The target is phage shock protein E from Chitinophagaceae, possibly a single domain of it: MKTIQEIINSGEAMVIDVRTSSEFSIAHYPDAINIPLDELPKHLDQLKGSNKSIILYCRSGNRSGIGMNFLHQQGLKDVYNGGGLSDMLQYKN

The starting binder is an antibody Fv: VH: QVQLVQSGAEVKKPGASVKVSCKVSGYTMKFNFFHWVRQAPGKGLEWMGGFFVVLELVIYAQKFQGRVTMTEDTSTDTAYMELSSLRSEDTAVYYCATDGEEEFDLGFLAPWGQGTLVTVSS VL: QSVVTQPPSVSAAPGQKVTISCSGSSSNGGFKEVSWYQQLPGTAPKLLIYDNSKRPSGIPDRFSGSKSGTSATLGITGLQTGDEADYYCGTGDSNSVRPVFGGGTKLTVL

A model of the two together, with the target as the first chain:
């Protein structure tokens, strides 16, 4: 099982902020892609086609947990819950 | 104002099934994660599973996997929980609850339905 | 599964203050956002506190919440006989989307 830090260090991670666009505009993880949780289905082809490890985060990890479970049910297995923005900002990059 | 109104009490025999309904009023259910929580007499709260409508994502607590089905009907704003192969220890009040539309953090439950008593006895 | 622990009961006299504790485990990565629920006899749980310390509209300020590490506290001041109820804390499990509840605390106002 890969850790979040190992995935970030790989340089091959796609980091997705599943919060609202309003939350994202205030502050977000550097280079994160904002895909609000309810919009994840619209981006499935993009996410499947990337072949990258995917890290989801939100404010506290709850929305990103839902998103991770959704993507796992859609067949994307290399998806991880990064927790909240504050958790993500503590990782070395 | 958001309200969750549940179906009435049921008496069942062991081995039967029960289907509890939870009708939402006040806003659209499709943006909420609906939770089902039960409480046996004199006991605490036990999460059974939930359904995030817009993603069609359903998650069941492992204890109930294989016996529970959670569904929804967005045309009537009604969520359903069906529990099969009932046993005496399934006697409980069954609640629906949601996370509230404005709070996407999903870490708390409000509002709650009024509860549905299901009694399983021979 | 995550375990969240509460004392089974607390008691205090009318007008007094009581605190109810809630302890989680950091081993599961949870216990970041704590909520508190009041369950009056024969009724559904009602949200008192969310996001550790915030009160929904309509909840008086004599109810308060705080969190430090894996420990959270519900405070109730100016106790009234109508406060006799079961109180539950709840939190998220970081490995799943399920809420995790404490075992509940019965408050008796004597």
């Amino acid at each position: 099982m890969k850790t979040i830090q190992e995935i970030i260090n790989s340089g091959e991670a796609m980091v997705i902020d599943v919060r609202t666009s309003s939350e994202f505009s205030i502050a977000h993880y550097p280079d994160a892609i904002n895909i609000p949780l309810d919009e994840l289905p619209k981006h499935l082809d993009q996410l499947k086609g990337s072949n990258k490890s995917i890290i989801l985060y939100c404010r506290s990890g709850n929305r990103s947990g839902i998103g991770m479970n959704f993507l796992h049910q859609q067949g994307l297995k290399d998806v991880y819950n990064g927790g909240g923005l504050s958790d993500m900002l503590q990782y070395k990059n | 104002q958001v309200q969750l109104v549940q179906s009435g009490a049921e008496v069942k025999k062991p081995g039967a099934s029960v289907k509890v309904s939870c009708k939402v009023s006040g806003y659209t259910m499709k943006f909420n994660f609906f939770h089902w929580v039960r409480q046996a007499p004199g006991k605490g709260l036990e999460w059974m599973g939930g359904f995030f409508v817009v993603l069609e994502l359903v998650i069941y607590a492992q204890k109930f996997q294989g016996r529970v089905t959670m569904t929804e009907d967005t045309s009537t704003d009604t969520a359903y929980m069906e529990l099969s192969s009932l046993r005496s220890e399934d006697t409980a009040v069954y609640y629906c609850a949601t996370d509230g539309e404005e709070e996407f953090d999903l870490g708390f439950l409000a509002p709650w339905g009024q509860g549905t008593l299901v009694t399983v006895s021979s | 599964q995550s375990v969240v622990t509460q004392p089974p009961s607390v008691s205090a006299a009318p007008g007094q203050k009581v605190t109810i504790s809630c302890s989680g485990s950091s081993s599961n990565g949870g216990f970041k956002e704590v909520s508190w629920y009041q369950q009056l006899p024969g009724t559904a749980p009602k949200l008192l506190i969310y996001d550790n310390s915030k009160r929904p509209s309509g909840i008086p300020d004599r109810f308060s919440g705080s969190k430090s590490g894996t420990s959270a506290t519900l405070g109730i001041t100016g106790l009234q006989t109508g406060d006799e109820a079961d109180y539950y804390c709840g939190t998220g499990d970081s490995n799943s989307v399920r809420p995790v509840f404490g075992g509940g605390t019965k408050l008796t106002v004597l």

Residues are numbered sequentially along each chain, without an antibody numbering scheme. All structures are computed, and each change in binding is a prediction from the modelled interface rather than a measurement.

The site has a nonpolar part and a charged part. Heavy-chain F33, F52, L55, L57 and L106 and light-chain V97 cover a helical surface that includes target L37, P41, I66 and F70, bordered by D38, N69 and Q73. Target R59, on a loop, forms salt bridges with heavy-chain D105 and light-chain E33 and D51. Heavy-chain D105 also pairs with target R63, and light-chain K32 with target D87. Each trial is compared with the parent sequence, the best design up to that point.

The first trial, light-chain S94N in CDR-L3, ranks about the same and is not kept. The serine grazes target N81, whereas the asparagine makes a backbone hydrogen bond with it. Elsewhere, heavy-chain D99 gains a hydrogen bond to target N62, while salt bridges to R59 and a hydrogen bond to S60 are lost. These polar gains and losses may offset one another.

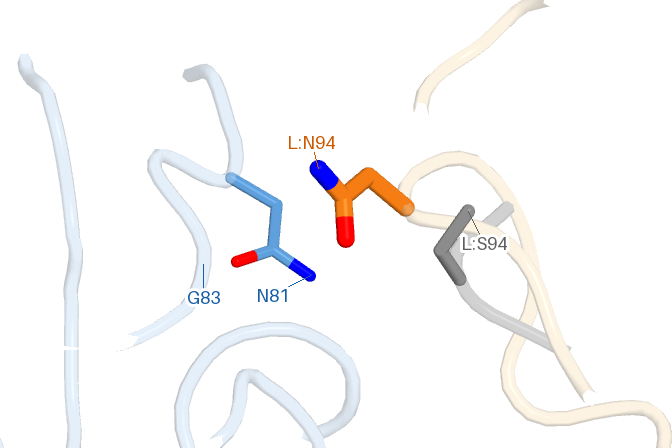
Light-chain S94N beside target N81 and G83, with the old side chain gray, the new one orange and target residues blue. These views use one predicted model apiece and draw its polar contacts as dashes; the text follows the consensus of the predictions, so the two can differ.

Heavy-chain D105G with light-chain K32N ranks worse. Glycine gives up the aspartate's salt bridges to target R59 and R63, and asparagine finds no lasting partner where lysine pairs with target D87. Each replacement removes a charge complementary to the target, so either could account for the decline.

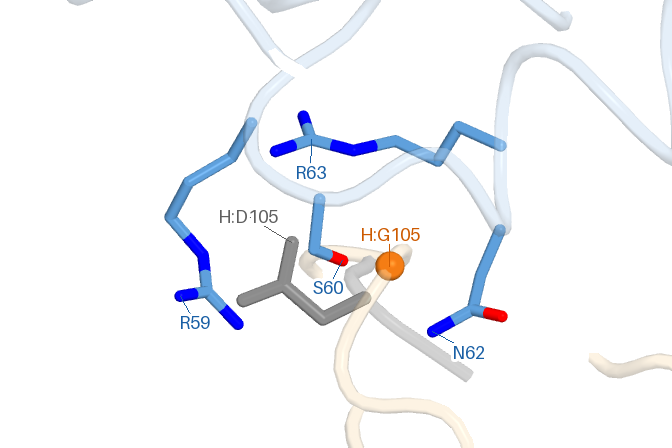
Heavy-chain D105G with target R59, S60, N62 and R63.

Combining heavy-chain L57Y with light-chain D51I also ranks worse. The tyrosine, in CDR-H2, keeps leucine's contacts with target I66, N69 and Q73 and adds a hydrogen bond to N69, though heavy-chain I59 loses that residue. Isoleucine cannot reproduce the aspartate's salt bridge to target R59. The bulkier ring, the missing charge or both may be responsible.

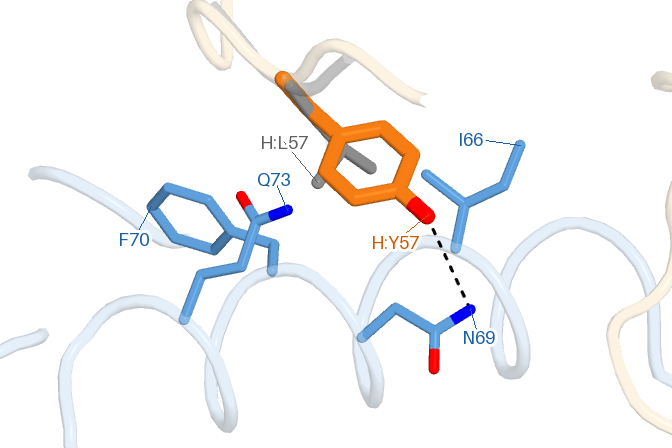
Heavy-chain L57Y beside target I66, N69, F70 and Q73.

On its own, heavy-chain L57G ranks far worse. The leucine lies against target I66, N69 and Q73, but the glycine variant cannot be placed reliably on the target, so its contacts are unknown. Removing the side chain presumably costs nonpolar contact and may loosen CDR-H2.

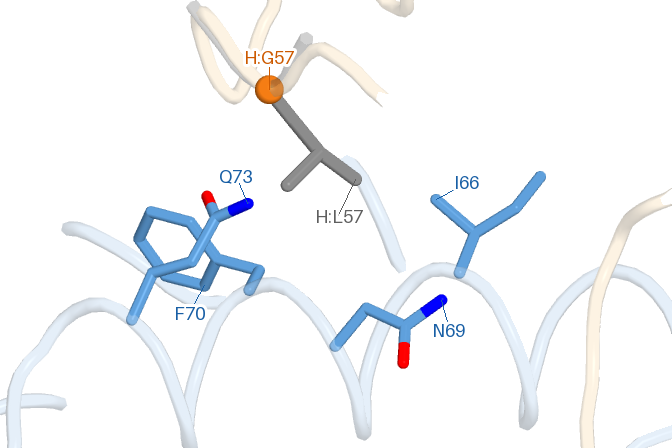
Heavy-chain L57G with target I66, N69, F70 and Q73.

Heavy-chain L57H/F104Y ranks far worse as well, again without a dependable model of the complex. Histidine puts a polar ring where leucine meets the target helix, and tyrosine adds a hydroxyl to a CDR-H3 residue that rests on target R63. This trial cannot separate their effects.

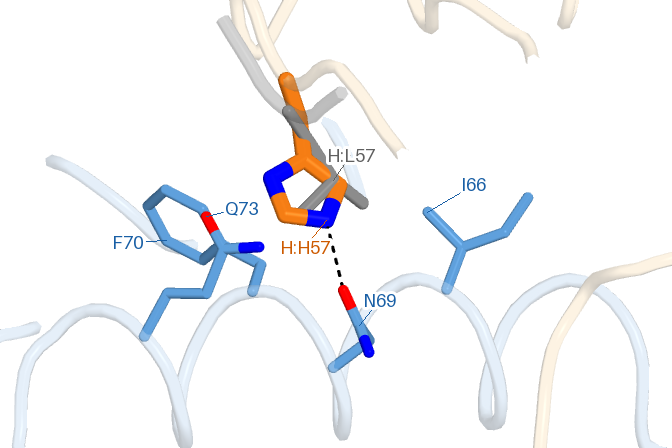
Heavy-chain L57H near target I66, N69, F70 and Q73.

With heavy-chain F52I/E103Q, the design ranks better, and both replacements enter the parent sequence. In CDR-H2, isoleucine keeps the phenylalanine's contact with target I66 but no longer reaches L37. Heavy-chain position 103 has no persistent target contact before or after losing its charge. Light-chain S94 gains a hydrogen bond to target N62, while heavy-chain L57 and I59 ease away from target I66 and N69. The Fv may be settling into a somewhat different fit, for which neither replacement can take sole credit.

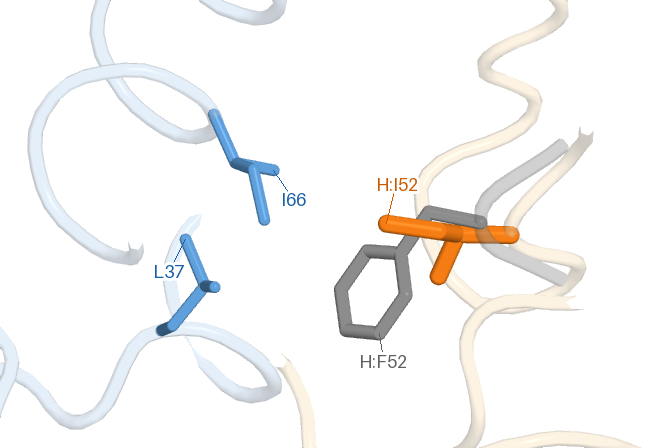
Heavy-chain F52I with target L37 and I66.

Heavy-chain K30I leaves the ranking essentially unchanged and is not carried forward. Neither side chain at this CDR-H1 position engages the target consistently, which probably explains why the charge is dispensable. A contact between light-chain V97 and target N69 disappears at no evident cost.

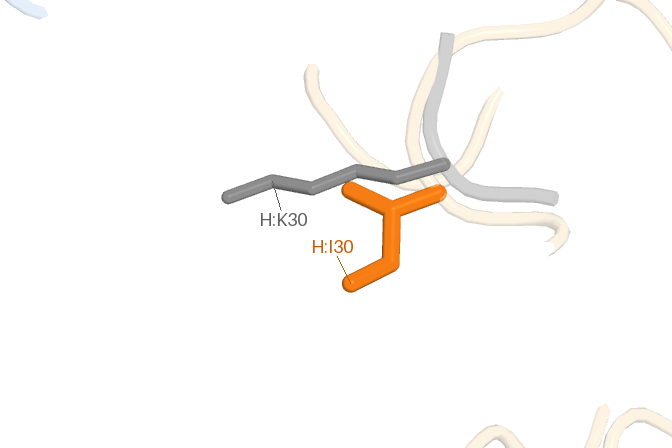
Heavy-chain K30I, with no target residue near enough to be drawn.

The pair heavy-chain F33Y/L57V ranks far worse. Tyrosine sits against target I66 as phenylalanine does, and valine meets target F70, whereas the leucine now only brushes I66 and Q73. These contacts do not explain so large a fall, although a hydroxyl in nonpolar surroundings or a β-branched residue in the loop could be unfavorable.

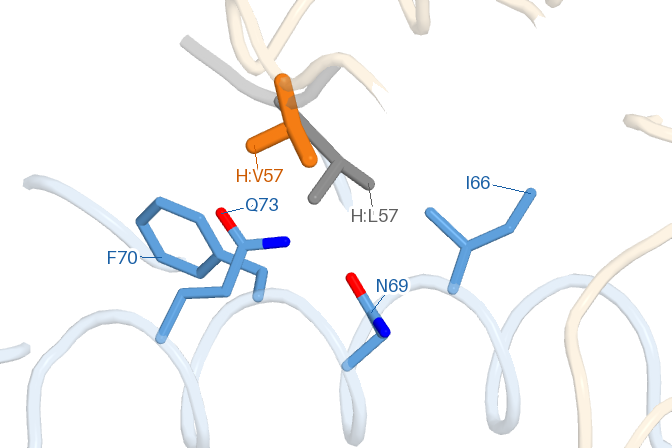
Heavy-chain L57V beside target I66, N69, F70 and Q73.

At the same positions, heavy-chain F33E/L57S ranks far worse and yields no trustworthy placement. A carboxylate replaces the ring that covers target I66, and a small polar side chain replaces the leucine. Burying a charge against isoleucine is expected to be costly, but the serine may contribute too.

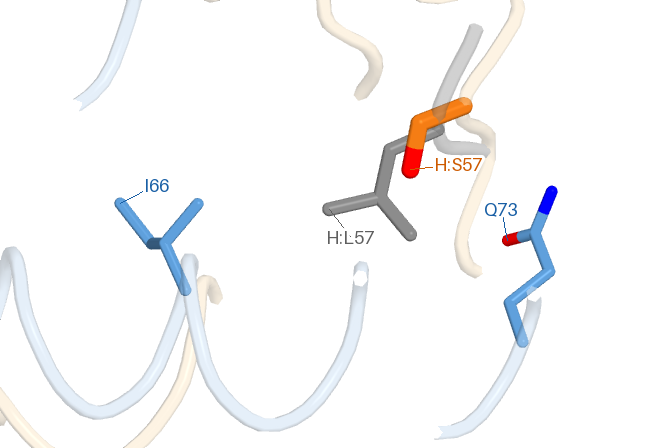
Heavy-chain L57S, laid onto the earlier design's pose, with target I66 and Q73.

Heavy-chain F31Y/L106P ranks worse than the parent sequence. The ring at position 31 still lies against target D38, and proline, like leucine, contacts target N62, so the contacts offer no clear cause. Proline may constrain the CDR-H3 backbone, though an effect of the new hydroxyl cannot be excluded.

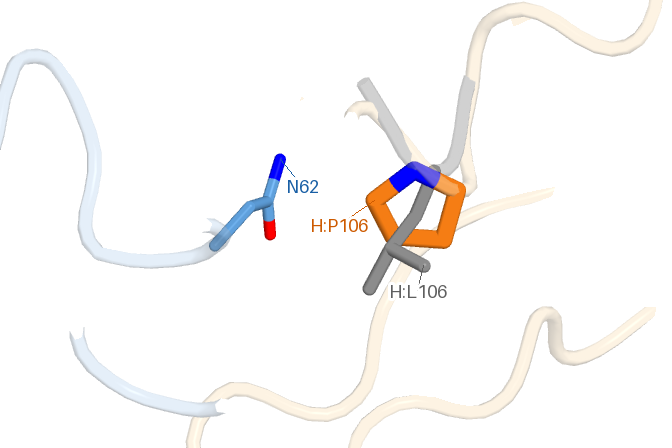
Heavy-chain L106P next to target N62.

Together, heavy-chain L57Q and light-chain D51E rank far worse, leaving the arrangement of the complex uncertain. Glutamine brings an amide to where leucine skims target I66 and Q73. Glutamate retains the charge that pairs with target R59 but extends it by a methylene. Either added polarity or altered salt-bridge geometry could be at fault.

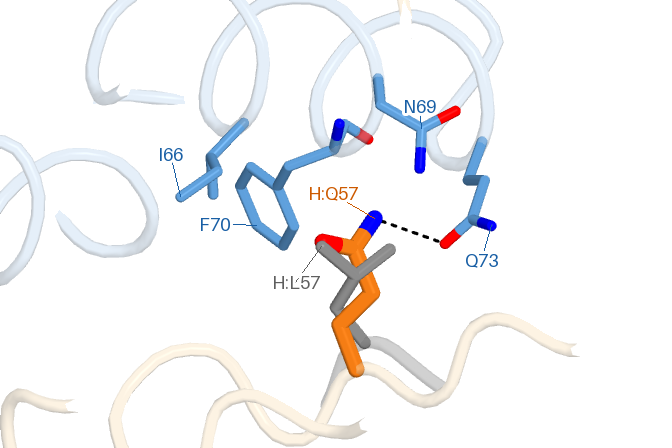
Heavy-chain L57Q with target I66, N69, F70 and Q73.

Tested alone, heavy-chain L57H ranks far worse, with no reliable binding geometry. Histidine is thus enough to cause a large decline, and may have done so in the earlier pair. The leucine's light contact with target I66 and Q73 hardly explains this sensitivity; its shape may instead help to organize CDR-H2.

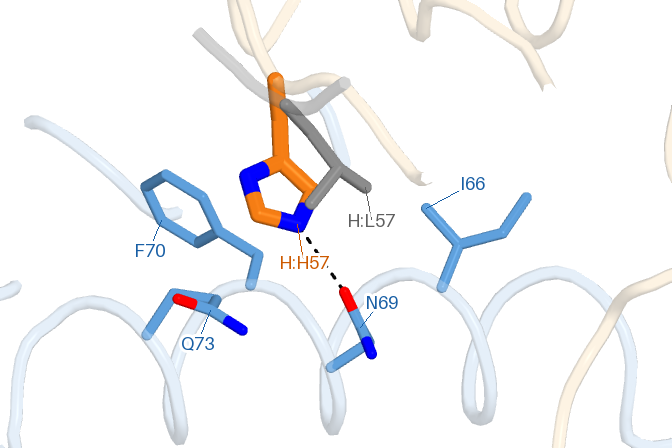
Heavy-chain L57H beside target I66, N69, F70 and Q73.

In CDR-H3, heavy-chain F104L/D105Y ranks worse. Phenylalanine at 104 rests on target L37 and R63, whereas leucine only grazes T20 and R63. The tyrosine spreads over target L37, R63 and I66 and makes a backbone hydrogen bond with N62, while heavy-chain L106 loses its hold on N62. The new packing apparently fails to repay the rearrangement or the loss of an acid near target R59, even one making little contact in this parent sequence.

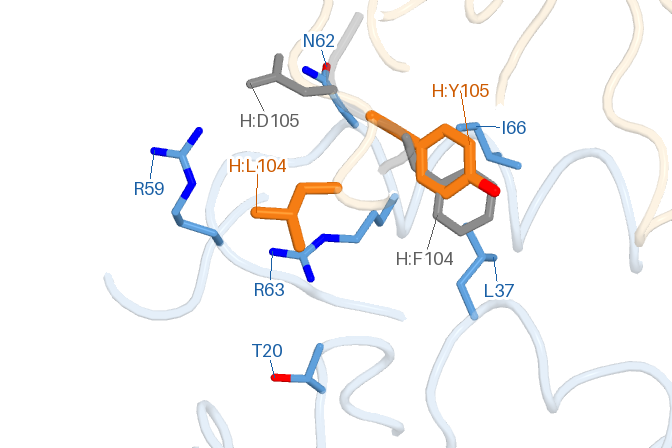
Heavy-chain F104L/D105Y among target T20, L37, R59, N62, R63 and I66.

The variant carrying heavy-chain L106M and light-chain K32E ranks far worse and has no well-defined position on the target. Methionine replaces the leucine that touches target N62, and glutamate reverses the charge that pairs with target D87. Repulsion between the two acids is a plausible cause, although the methionine is not tested separately.

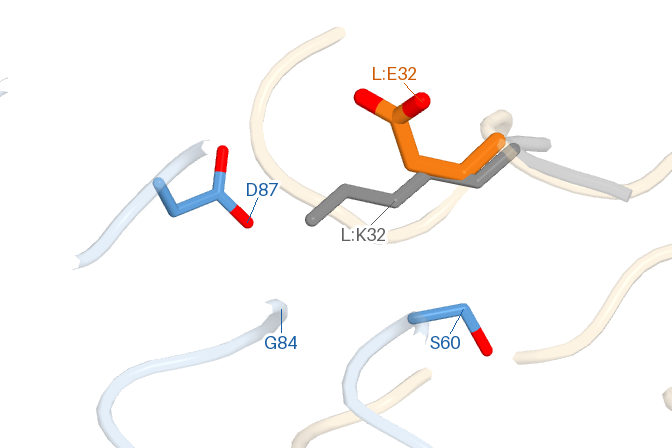
Light-chain K32E with target S60, G84 and D87.

The single replacement heavy-chain L106F ranks better and joins the parent sequence. Phenylalanine keeps the leucine's contact with target N62 and also reaches I66. Next to it, heavy-chain D105 gains a hydrogen bond to target N62, while heavy-chain F104 loses target R63 and light-chain V97 loses target N69. The broad ring probably helps by covering more of the nonpolar surface around I66.

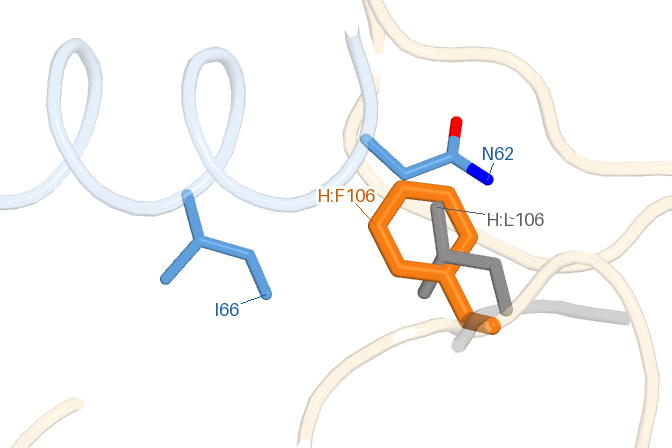
Heavy-chain L106F with target N62 and I66.

Heavy-chain F31G, in CDR-H1, ranks far worse. The phenylalanine lies against target D38, and glycine keeps no lasting contact. The loss of the ring's surface, perhaps along with greater loop flexibility, is the likely cause. Packing can evidently matter even when the partner residue is charged.

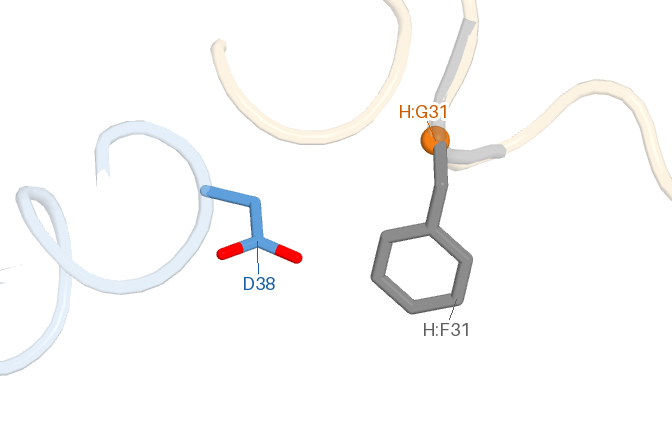
Heavy-chain F31G next to target D38.

Light-chain G30S/V97L ranks worse. Position 30 has no regular target contact in either form, while leucine keeps the valine's contacts with target G65 and I66 and adds N69. CDR-H3 changes partners as well, gaining contacts with target R59, R63 and I66 and losing others with D38 and N62. The larger leucine may displace that loop, though the serine could also act indirectly.

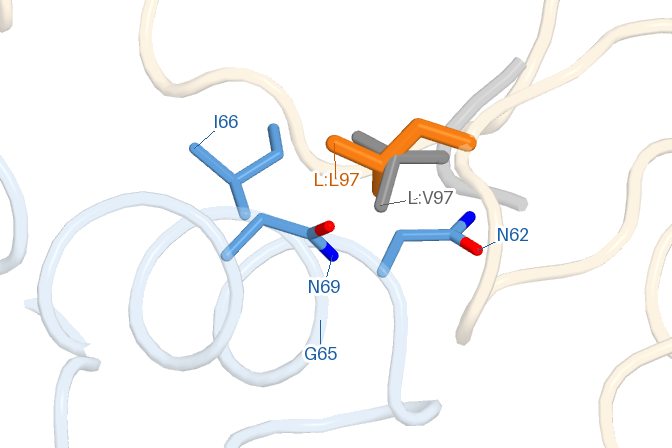
Light-chain V97L beside target N62, G65, I66 and N69.

Heavy-chain N32L/F104L ranks level with the parent sequence and is not adopted. Position 32 stays out of steady contact, and leucine at 104 retains target L37 but loses D38. New contacts from light-chain N95 to target M68, N69 and N81 may compensate. This tolerance hints that heavy-chain D105Y is the costlier half of the earlier pair, although the backgrounds differ.

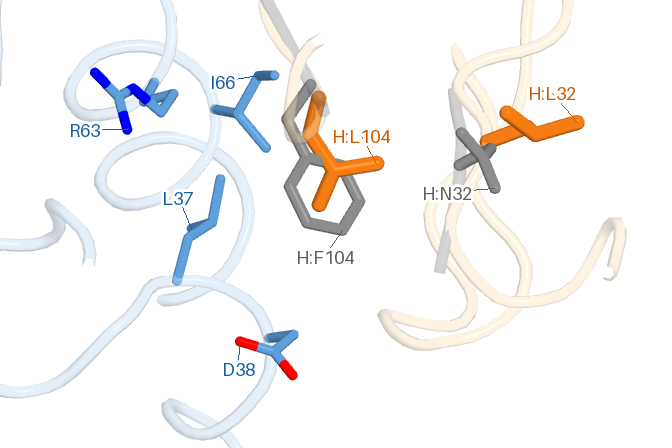
Heavy-chain N32L/F104L with target L37, D38, R63 and I66.

The best design overall carries heavy-chain F52I/E103Q/L106F. It ranks far better than the starting Fv, and its interface is predicted with moderate confidence.

Its sequence is: VH: QVQLVQSGAEVKKPGASVKVSCKVSGYTMKFNFFHWVRQAPGKGLEWMGGFIVVLELVIYAQKFQGRVTMTEDTSTDTAYMELSSLRSEDTAVYYCATDGEEQFDFGFLAPWGQGTLVTVSS VL: QSVVTQPPSVSAAPGQKVTISCSGSSSNGGFKEVSWYQQLPGTAPKLLIYDNSKRPSGIPDRFSGSKSGTSATLGITGLQTGDEADYYCGTGDSNSVRPVFGGGTKLTVL

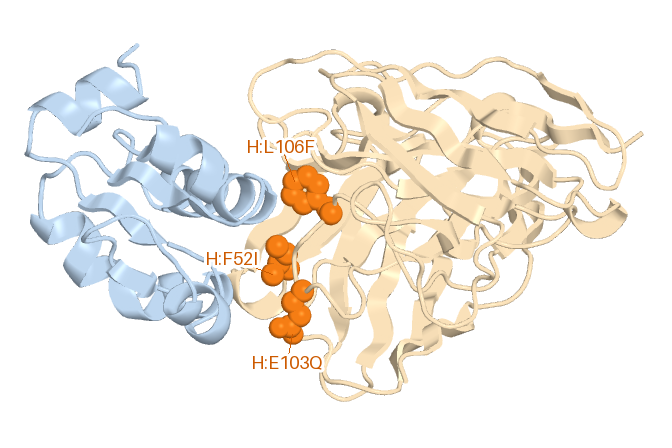
The whole final complex, with the target pale blue, the binder pale orange and side chains that differ from the start as orange spheres.

The predictions favor a binder that surrounds target I66 with nonpolar side chains: heavy-chain F33, I52 and F106 and light-chain V97. Heavy-chain F31, V54, L55 and F104 extend this cover over target L37, D38, P41 and F70. Single replacements give the clearest preferences, all in the heavy chain: phenylalanine over leucine at 106, phenylalanine over glycine at 31, and leucine over glycine or histidine at 57. Every variant that changes that leucine ranks worse, despite its slight contact in later models. Isoleucine at 52 is supported only together with glutamine at 103.

On the polar side, the favored design sets heavy-chain D105 and light-chain E33 and D51 against target R59, light-chain K32 against D87, and light-chain S94 within hydrogen-bonding reach of G61 and N62. The evidence for keeping the charges comes from paired replacements and is less certain. The predictions argue against removing or reversing them, against glycine or proline at the contact positions where they are tried, and against making the nonpolar cluster more polar. Added contacts alone are a poor guide, since several variants gain them without ranking better.